# A minibinder for hemerythrin

The starting design is a helical minibinder of 90 residues, set against the helices of a hemerythrin from Pseudomonadota. All structures and binding effects described here come from computation, and none has been measured.

Target: MSLIEWDEKFSVGVAAVDHEHRELIGLVNETYDRLQRPDAGVTVPDFLGEIYARISAHFALEENLMRAKNYAQFAEHKADHERLLDEIRDIMDDYEDGDSEAFDEQQFALRLGEWFTGHFRTHDARLHRNLD

Starting binder: SPRERTMEYLLELLLENPDIEFSDTQLDAIGYAMKSFAKDKLLDDFMRENVGITLDSGDPKEIARAAFRFFKENPEKAEELYRLLRAERQ

Co-folded model of the target and the binder:
Amino acid sequence: MSLIEWDEKFSVGVAAVDHEHRELIGLVNETYDRLQRPDAGVTVPDFLGEIYARISAHFALEENLMRAKNYAQFAEHKADHERLLDEIRDIMDDYEDGDSEAFDEQQFALRLGEWFTGHFRTHDARLHRNLD
Amino acid sequence: SPRERTMEYLLELLLENPDIEFSDTQLDAIGYAMKSFAKDKLLDDFMRENVGITLDSGDPKEIARAAFRFFKENPEKAEELYRLLRAERQ
């Protein structure tokens, strides 16, 4: 069972961005699935670090496209990206400071999935309409 | 490993998007992850020997900036590391 199912509304009509959306969804679903079916020796913190870096790089790709097209709502879109990155950093800093047993990795994955679903349906959908 | 998959992704992104720009926040996030790449012998050796970067030394944002500058200026090295990482997964 996937935490996030691909929805055609997540498509922005740009192959590179759609590929990134699918890859990010895959990473979130893999993290959630491993929390549901733990395997010996596999660490979730490595997957969280990967998600953090790939989310940041994904935002850079989207922002590059927005700058190339002079997207009118760029500042609002970037502010939303920056808020998520700040939230993730705070959570990861807490995890590294020894709060790992209090840190709810499953809740983090669920919150991340909810953010991406909302972001894809609102901001990235607006980008798709502007690239037509 | 997750570290190697992340580096592979970043290299592919740079190779496919040579004009991509990163904000300070984005570089800090990527550099934060790159700091852990020092635990991977292949990544640590490659970056030290070919790029001149010690991944877990200094400001993560500046490490990511230097690494991306190098790979953008030397795409053949980005391709080389990319192929090494894919072979490692075989």

The binder's first helix (Y9, L13) and the following loop (I20, F22) cover target A57, A60, L61 and N64. Its second helix runs from T25, at target E82, to Y32, at target Y52, M92 and E96. Binder R3, E21 and D28 form salt bridges with target D46, R67 and R89, respectively. Every change is to the binder and is made on the reference, the best design so far, beginning with this one.

Design 1. Q26E alters a second-helix glutamine that rests on target S56 and A60 and hydrogen-bonds to S56 and E63. The design scores about level with the reference and is not kept. E26 trades those hydrogen bonds for a salt bridge to target K78, but sits near the like charges of target E63 and E82, so gain and cost may cancel.

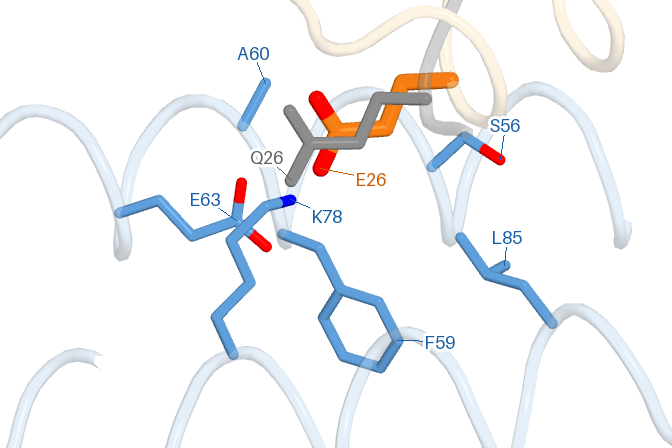
Q26E beside target S56, A60, E63 and K78, with the old side chain gray, the new one orange and target residues blue. In every panel, a dashed line is a polar contact in that particular model; the text follows the consensus of the predictions, so the two can differ.

Design 2. In P2A/Y9E/I20Y, the old proline grazes target E50, the tyrosine lies on target A57, and the loop isoleucine covers target A60, L61 and N64. The result is a poorer predicted binder. A2 meets target R54, E9 only brushes the target, and Y20 bonds to the backbone of target A60 but leaves L61. Weaker cover of the nonpolar patch is a plausible cause, though no single change is isolated.

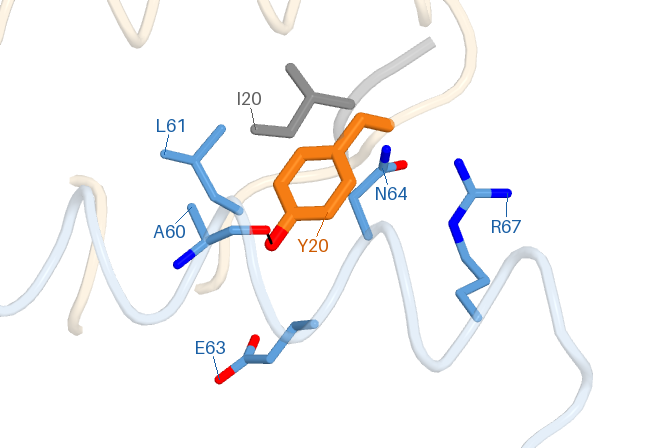
I20Y with target A60, L61 and N64.

Design 3. R3E/D19I/T25N replaces the arginine paired with target D46, an aspartate skimming target N64, and a threonine that bonds to target E82 and lies against L85. Predicted binding hardly moves, and the reference stays. E3 has no lasting partner, I19 remains peripheral, and N25 keeps the hydrogen bond without the packing. The salt bridge to target D46 appears dispensable here, though small gains elsewhere may offset it.

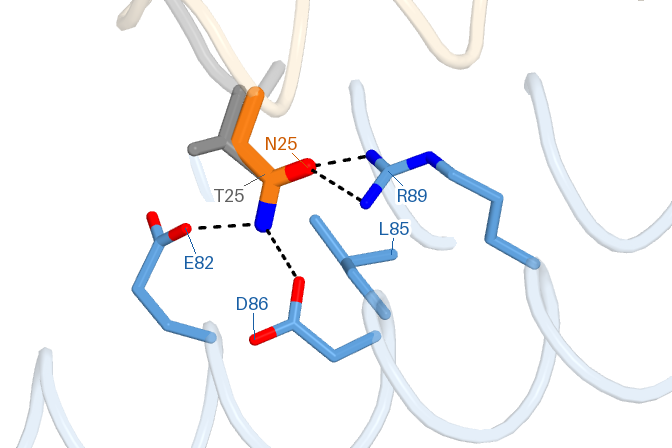
T25N with target E82 and L85.

Design 4. P2I changes the N-terminal proline at the edge of target E50. This design ties with the reference, roughly, and is set aside. I2 settles against target F47 and E50, but extra packing from a probably mobile chain end seems to be worth little.

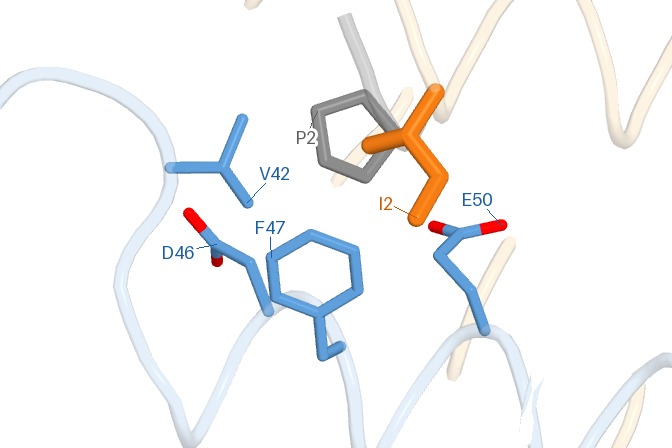
P2I near target F47 and E50.

Design 5. Q26E/Y32W/R65E revisits the glutamine at target S56 and E63, the tyrosine on target Y52, M92 and E96, and a fourth-helix arginine off the interface. It scores neither clearly above nor below the reference, which stands. W32 loses the hydrogen bond to target E96 but extends onto R89, E26 again lies near target E63, and E65 stays clear. Either large aromatic ring seems able to serve at position 32.

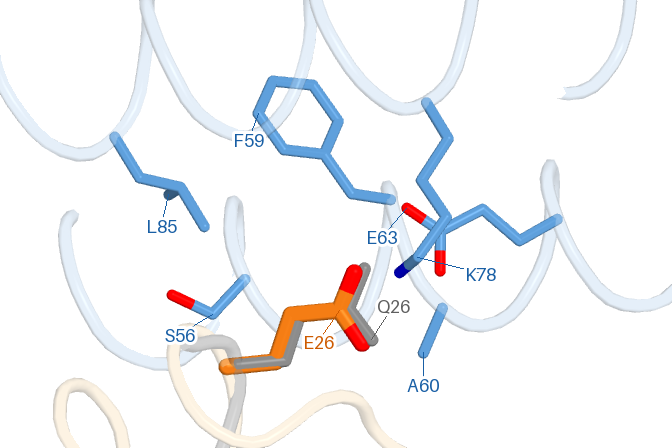
Q26E among target S56, A60 and E63.

Design 6. I20W acts alone on the loop residue covering target A60, L61 and N64. It scores far below the reference. W20 retains target L61 and N64 but loses A60, and binder L13 also comes off target L61. The indole is probably too bulky for a spot where a compact, branched side chain lets loop and helix lie close together.

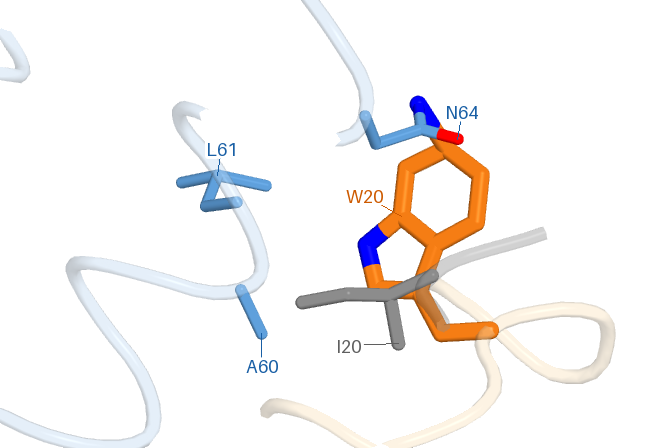
I20W with target A60, L61 and N64.

Design 7. L10Q/I20M/F22Y changes a first-helix leucine just reaching target A57, the same loop isoleucine, and a phenylalanine on target A60. The reference remains the better predicted binder. Q10 lies on target A57 and Y22 keeps A60, while M20 holds A60 and N64 but not L61. This fits a preference for isoleucine's shape at position 20, although the other changes could contribute.

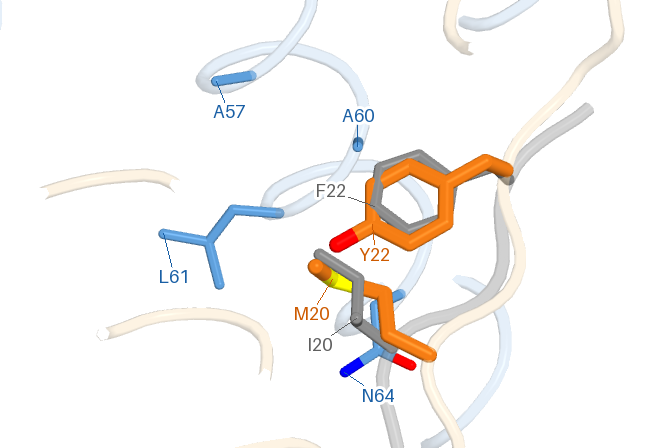
I20M/F22Y over target A57, A60, L61 and N64.

Design 8. L10I/E21N/Q26N alters the leucine near target A57, the glutamate paired with target R67, and the glutamine spanning target S56, A60 and E63. The design scores below the reference. I10 loses touch with the target, N21 has backbone hydrogen bonds to target N64 and R67 in place of the salt bridge, and N26 keeps only target A60. Asparagine may be too short at position 26, where the longer glutamate was tolerated.

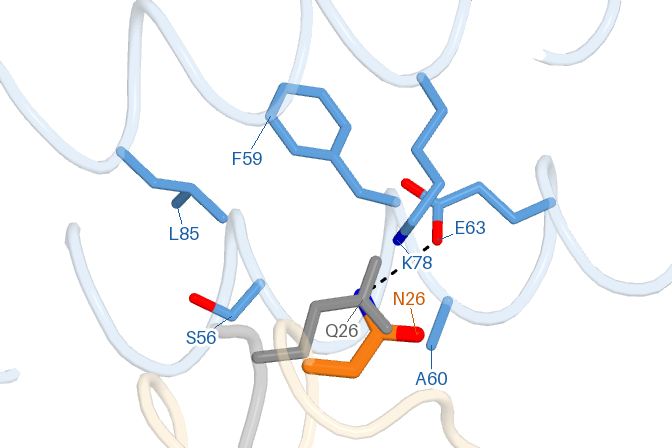
Q26N beside target S56, A60 and E63.

Design 9. R5H replaces an arginine near the N-terminus that has no consistent target partner. This is a better predicted binder, and it becomes the reference. H5 merely skims target R54, but binder R3 moves from target D46 to salt bridges with E30 and E50, and binder T6 bonds to target E50. Removing a positive charge near target R54 may let the segment settle; the histidine's own contact explains little.

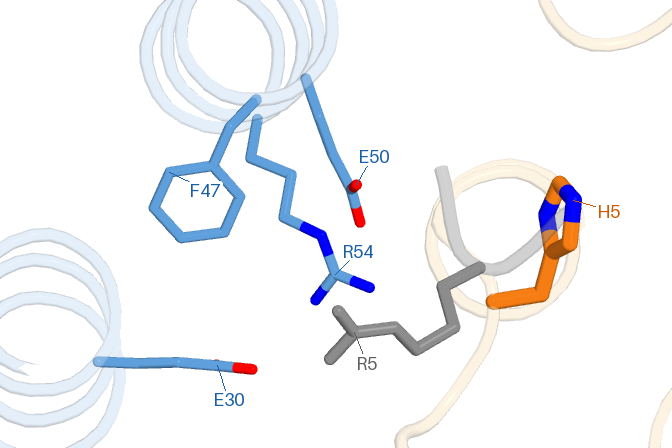
R5H near target E30, E50 and R54.

Design 10. L13I/F22V changes the leucine on target A57 and L61 and the phenylalanine on target A60. Predicted binding falls below that of the reference. I13 reaches only target A57, V22 has little hold on A60, and binder R3 loses both salt bridges. The two β-branched replacements probably lack the reach to cover this patch.

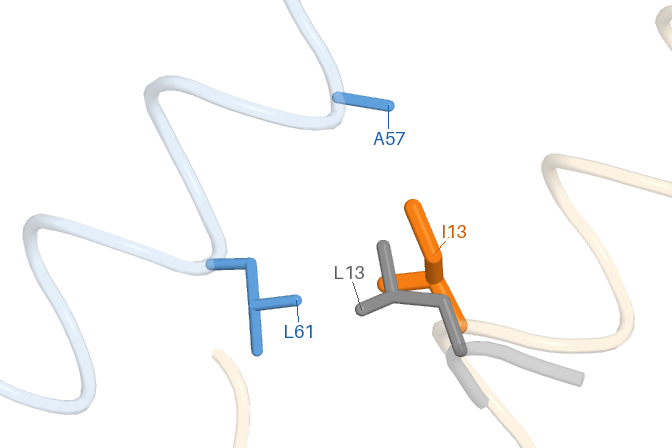
L13I with target A57 and L61.

Design 11. L13D/A29E puts acids in place of that leucine and of a second-helix alanine resting on target Y52. It is a much poorer predicted binder, with no reliable placement on the target and so no contacts to read. Burying a charge at either nonpolar contact would likely be costly.

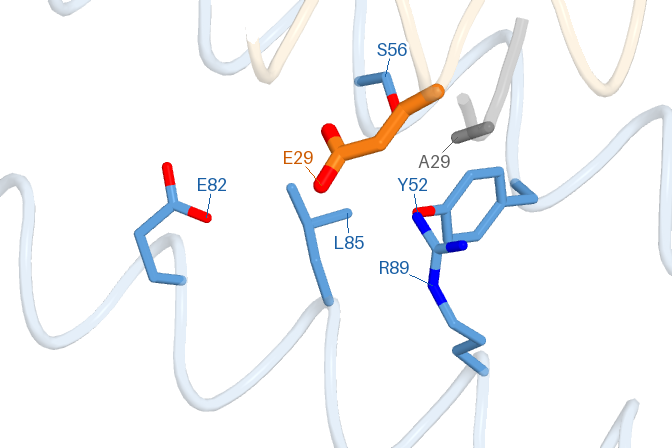
A29E near target Y52, S56 and L85.

Design 12. L13F/A33R/K35R changes the leucine on target A57 and L61, an alanine just short of target G49 and A53, and a lysine without a steady partner. The design scores above the reference, and all three changes carry forward. F13 keeps both of the leucine's contacts. R33 stretches over target G49, E50 and A53 and forms salt bridges with D46 and E50, while R35 pairs with target E96. Binder R3 gives up its bridges. Long, positive side chains plausibly suit these acidic surfaces, but the credit cannot be divided.

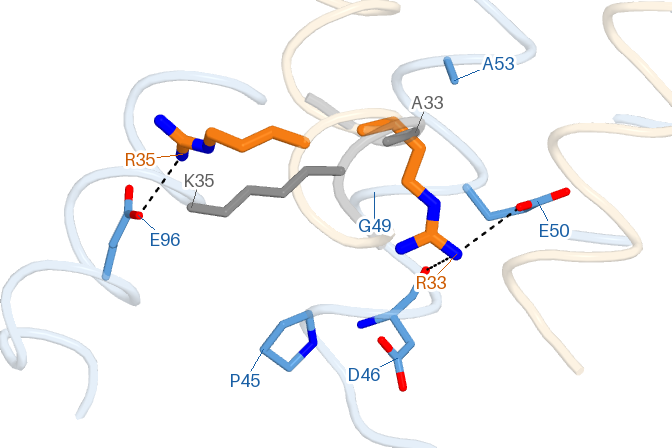
A33R/K35R with target D46, G49, E50, A53 and E96.

Design 13. N17L alters a loop asparagine at the fringe of target L61. Predicted binding is essentially unchanged, so the change is dropped. L17 packs against target L61, while binder T6 and R33 lose their polar links to target E50. More nonpolar contact at this rim seems to bring no net benefit.

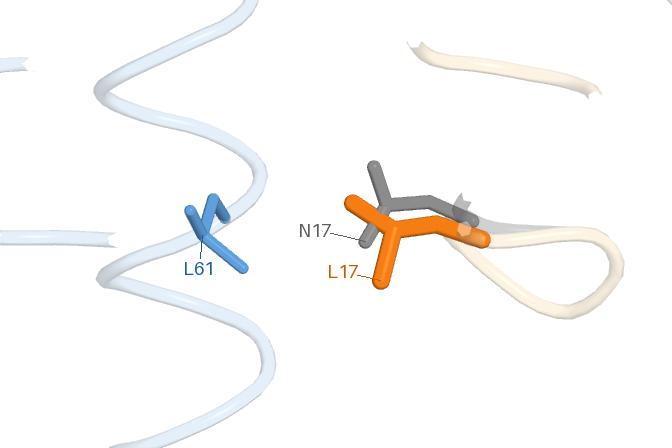
N17L next to target L61.

Design 14. F13I/R33A replaces the ring on target A57 and L61 and the arginine bridging to target D46 and E50. The pair makes a poorer predicted binder. I13 again misses target L61, and A33 touches only target G49. The loss supports a role for F13, R33 or both, since R35 is still present.

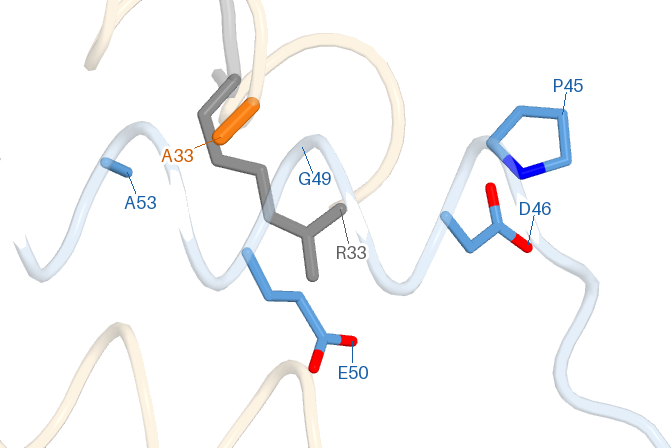
R33A beside target D46, G49, E50 and A53.

Design 15. Q26F/Y32L/R33S changes three second-helix residues, which bond to target E63, E96 and D46, respectively, and also pack against the surface. The design scores well below the reference. No dependable complex is predicted, so the cause is uncertain, but all three sets of polar contacts are presumably lost at once.

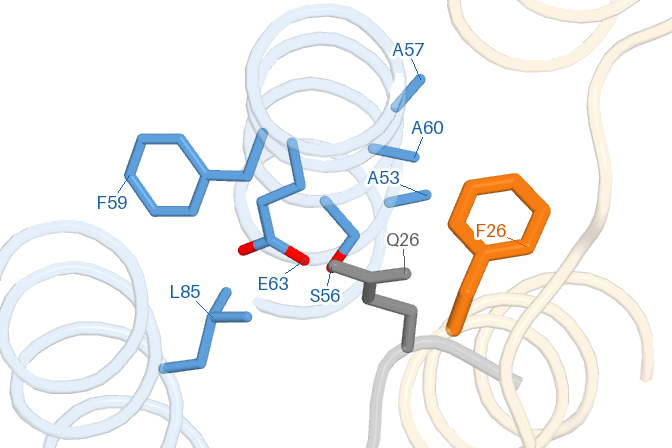
Q26F among target S56, A60 and E63.

Design 16. I20R/E21Q/S23N alters the isoleucine on target A60, L61 and N64, a glutamate now only loosely near target N64 and R67, and a serine brushing target K78 and E82. Predicted binding drops sharply, and the binding mode is unresolved. R20 is the likeliest cause, as it brings a long, charged side chain to a largely nonpolar contact.

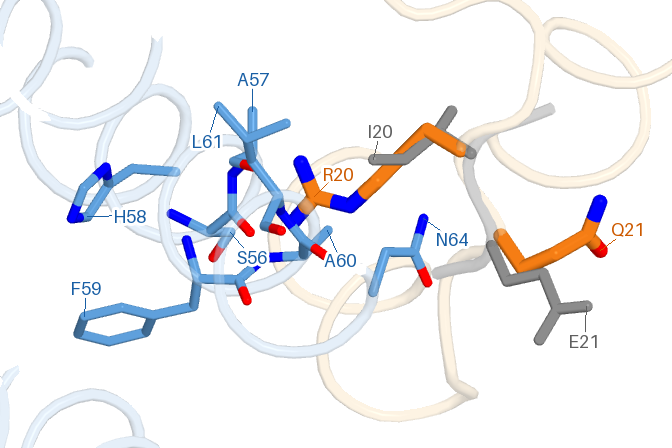
I20R/E21Q laid onto the earlier design's pose, near target A60, L61 and N64.

Design 17. N17Y/E21F/A29I changes the loop residues bordering target L61 and N64, along with the alanine on target Y52. This design scores lower than the reference. Y17 lies on target L61, F21 makes a backbone hydrogen bond to target N64, and I29 reaches target Y52, L85, I88 and R89. Binder R33, however, loses target A53 and its bridge to E50. Bulk at position 29 may shift the helix enough to outweigh the added packing.

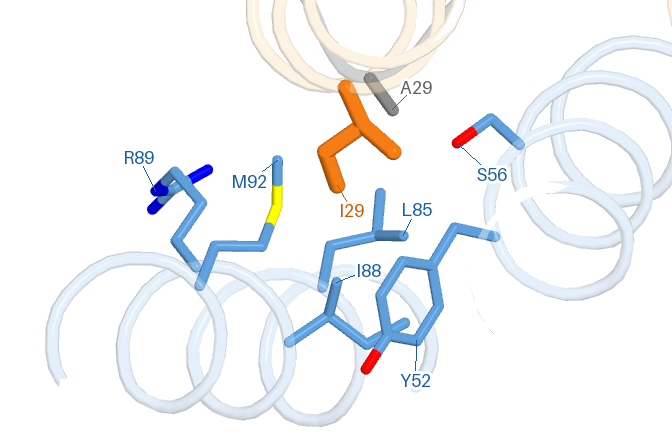
A29I with target Y52, L85, I88 and R89.

Design 18. I20R/E21Q/Q26F again changes the loop pair near target A60 and N64, now with the glutamine bonded to target E63. It scores far below the reference and yields no trustworthy pose. Each change has already appeared in a design with a large predicted loss, so their separate costs remain unknown.

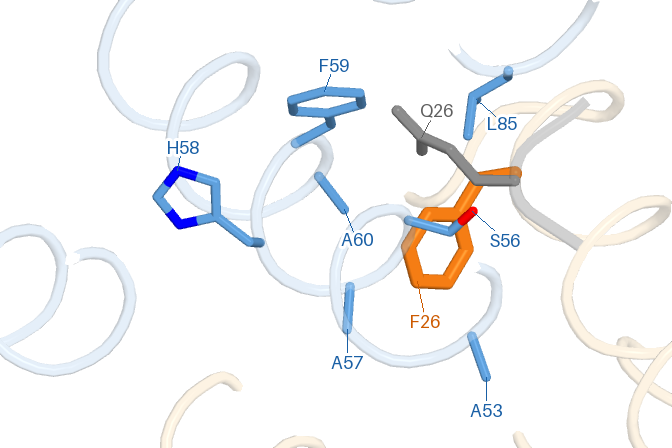
Q26F laid onto the earlier design's pose, near target S56, A57 and A60.

Design 19. A29G/R65K removes the methyl group resting on target Y52 and swaps the fourth-helix arginine, which has no lasting target contact. The outcome is a better predicted binder, and both changes are kept. G29 only lightly touches target Y52, A53 and S56, and K65 stays off the interface. Binder I30 gains target A57, binder Y32 packs on target E96, and binder R3 pairs with target E50 as R33 lets go. Glycine may let the helix sit closer, although its effect is not separated from that of R65K.

Design 19 is illustrated by its change at the interface.

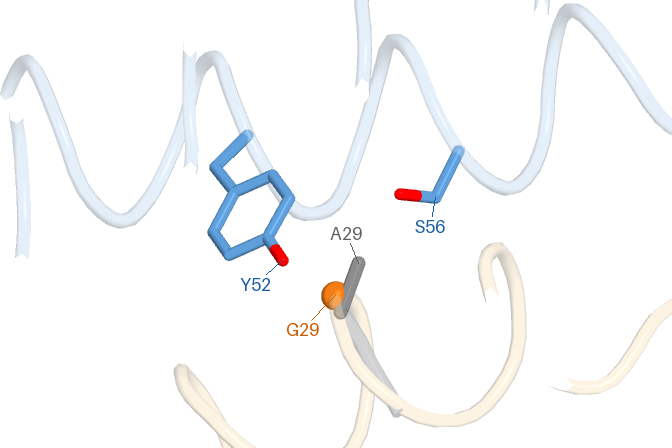
A29G beside target Y52 and S56.

The best design overall is design 19, which carries R5H/L13F/A29G/A33R/K35R/R65K. It is a far better predicted binder than the starting design, and its interface is modelled with confidence.

Final binder: SPREHTMEYLLEFLLENPDIEFSDTQLDGIGYRMRSFAKDKLLDDFMRENVGITLDSGDPKEIAKAAFRFFKENPEKAEELYRLLRAERQ

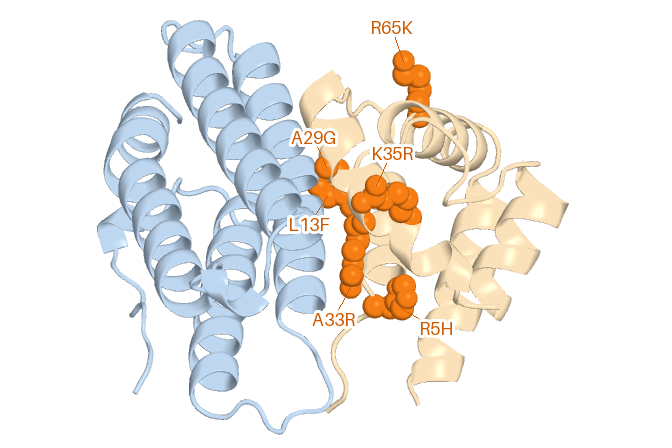
The final complex, with the target pale blue, the binder pale orange and side chains that differ from the start as orange spheres.

On this target, the predictions favor close nonpolar cover of A57, A60 and L61, supplied by binder Y9, F13, I20, F22 and I30. Position 20 does best with isoleucine, and position 13 with a side chain that reaches target L61, such as phenylalanine or leucine. Along the second helix, they favor a glutamine-length polar residue at 26 facing target S56 and E63, a very small residue at 29, and a large aromatic at 32 over target Y52 and M92. At the edges, the best design matches charges: binder R3 with target E30 and E50, R33 with target D46, R35 with target E96, and D28 with target R89. Histidine is preferred to arginine at binder position 5.

The predictions argue most directly against tryptophan at position 20. From combined changes, they also caution against charge at 13, 20 or 29, bulk at 26 or 29, and shorter side chains at 13, 22, 26 or 33. Extra nonpolar contact at peripheral positions 2 and 17 brings no predicted gain.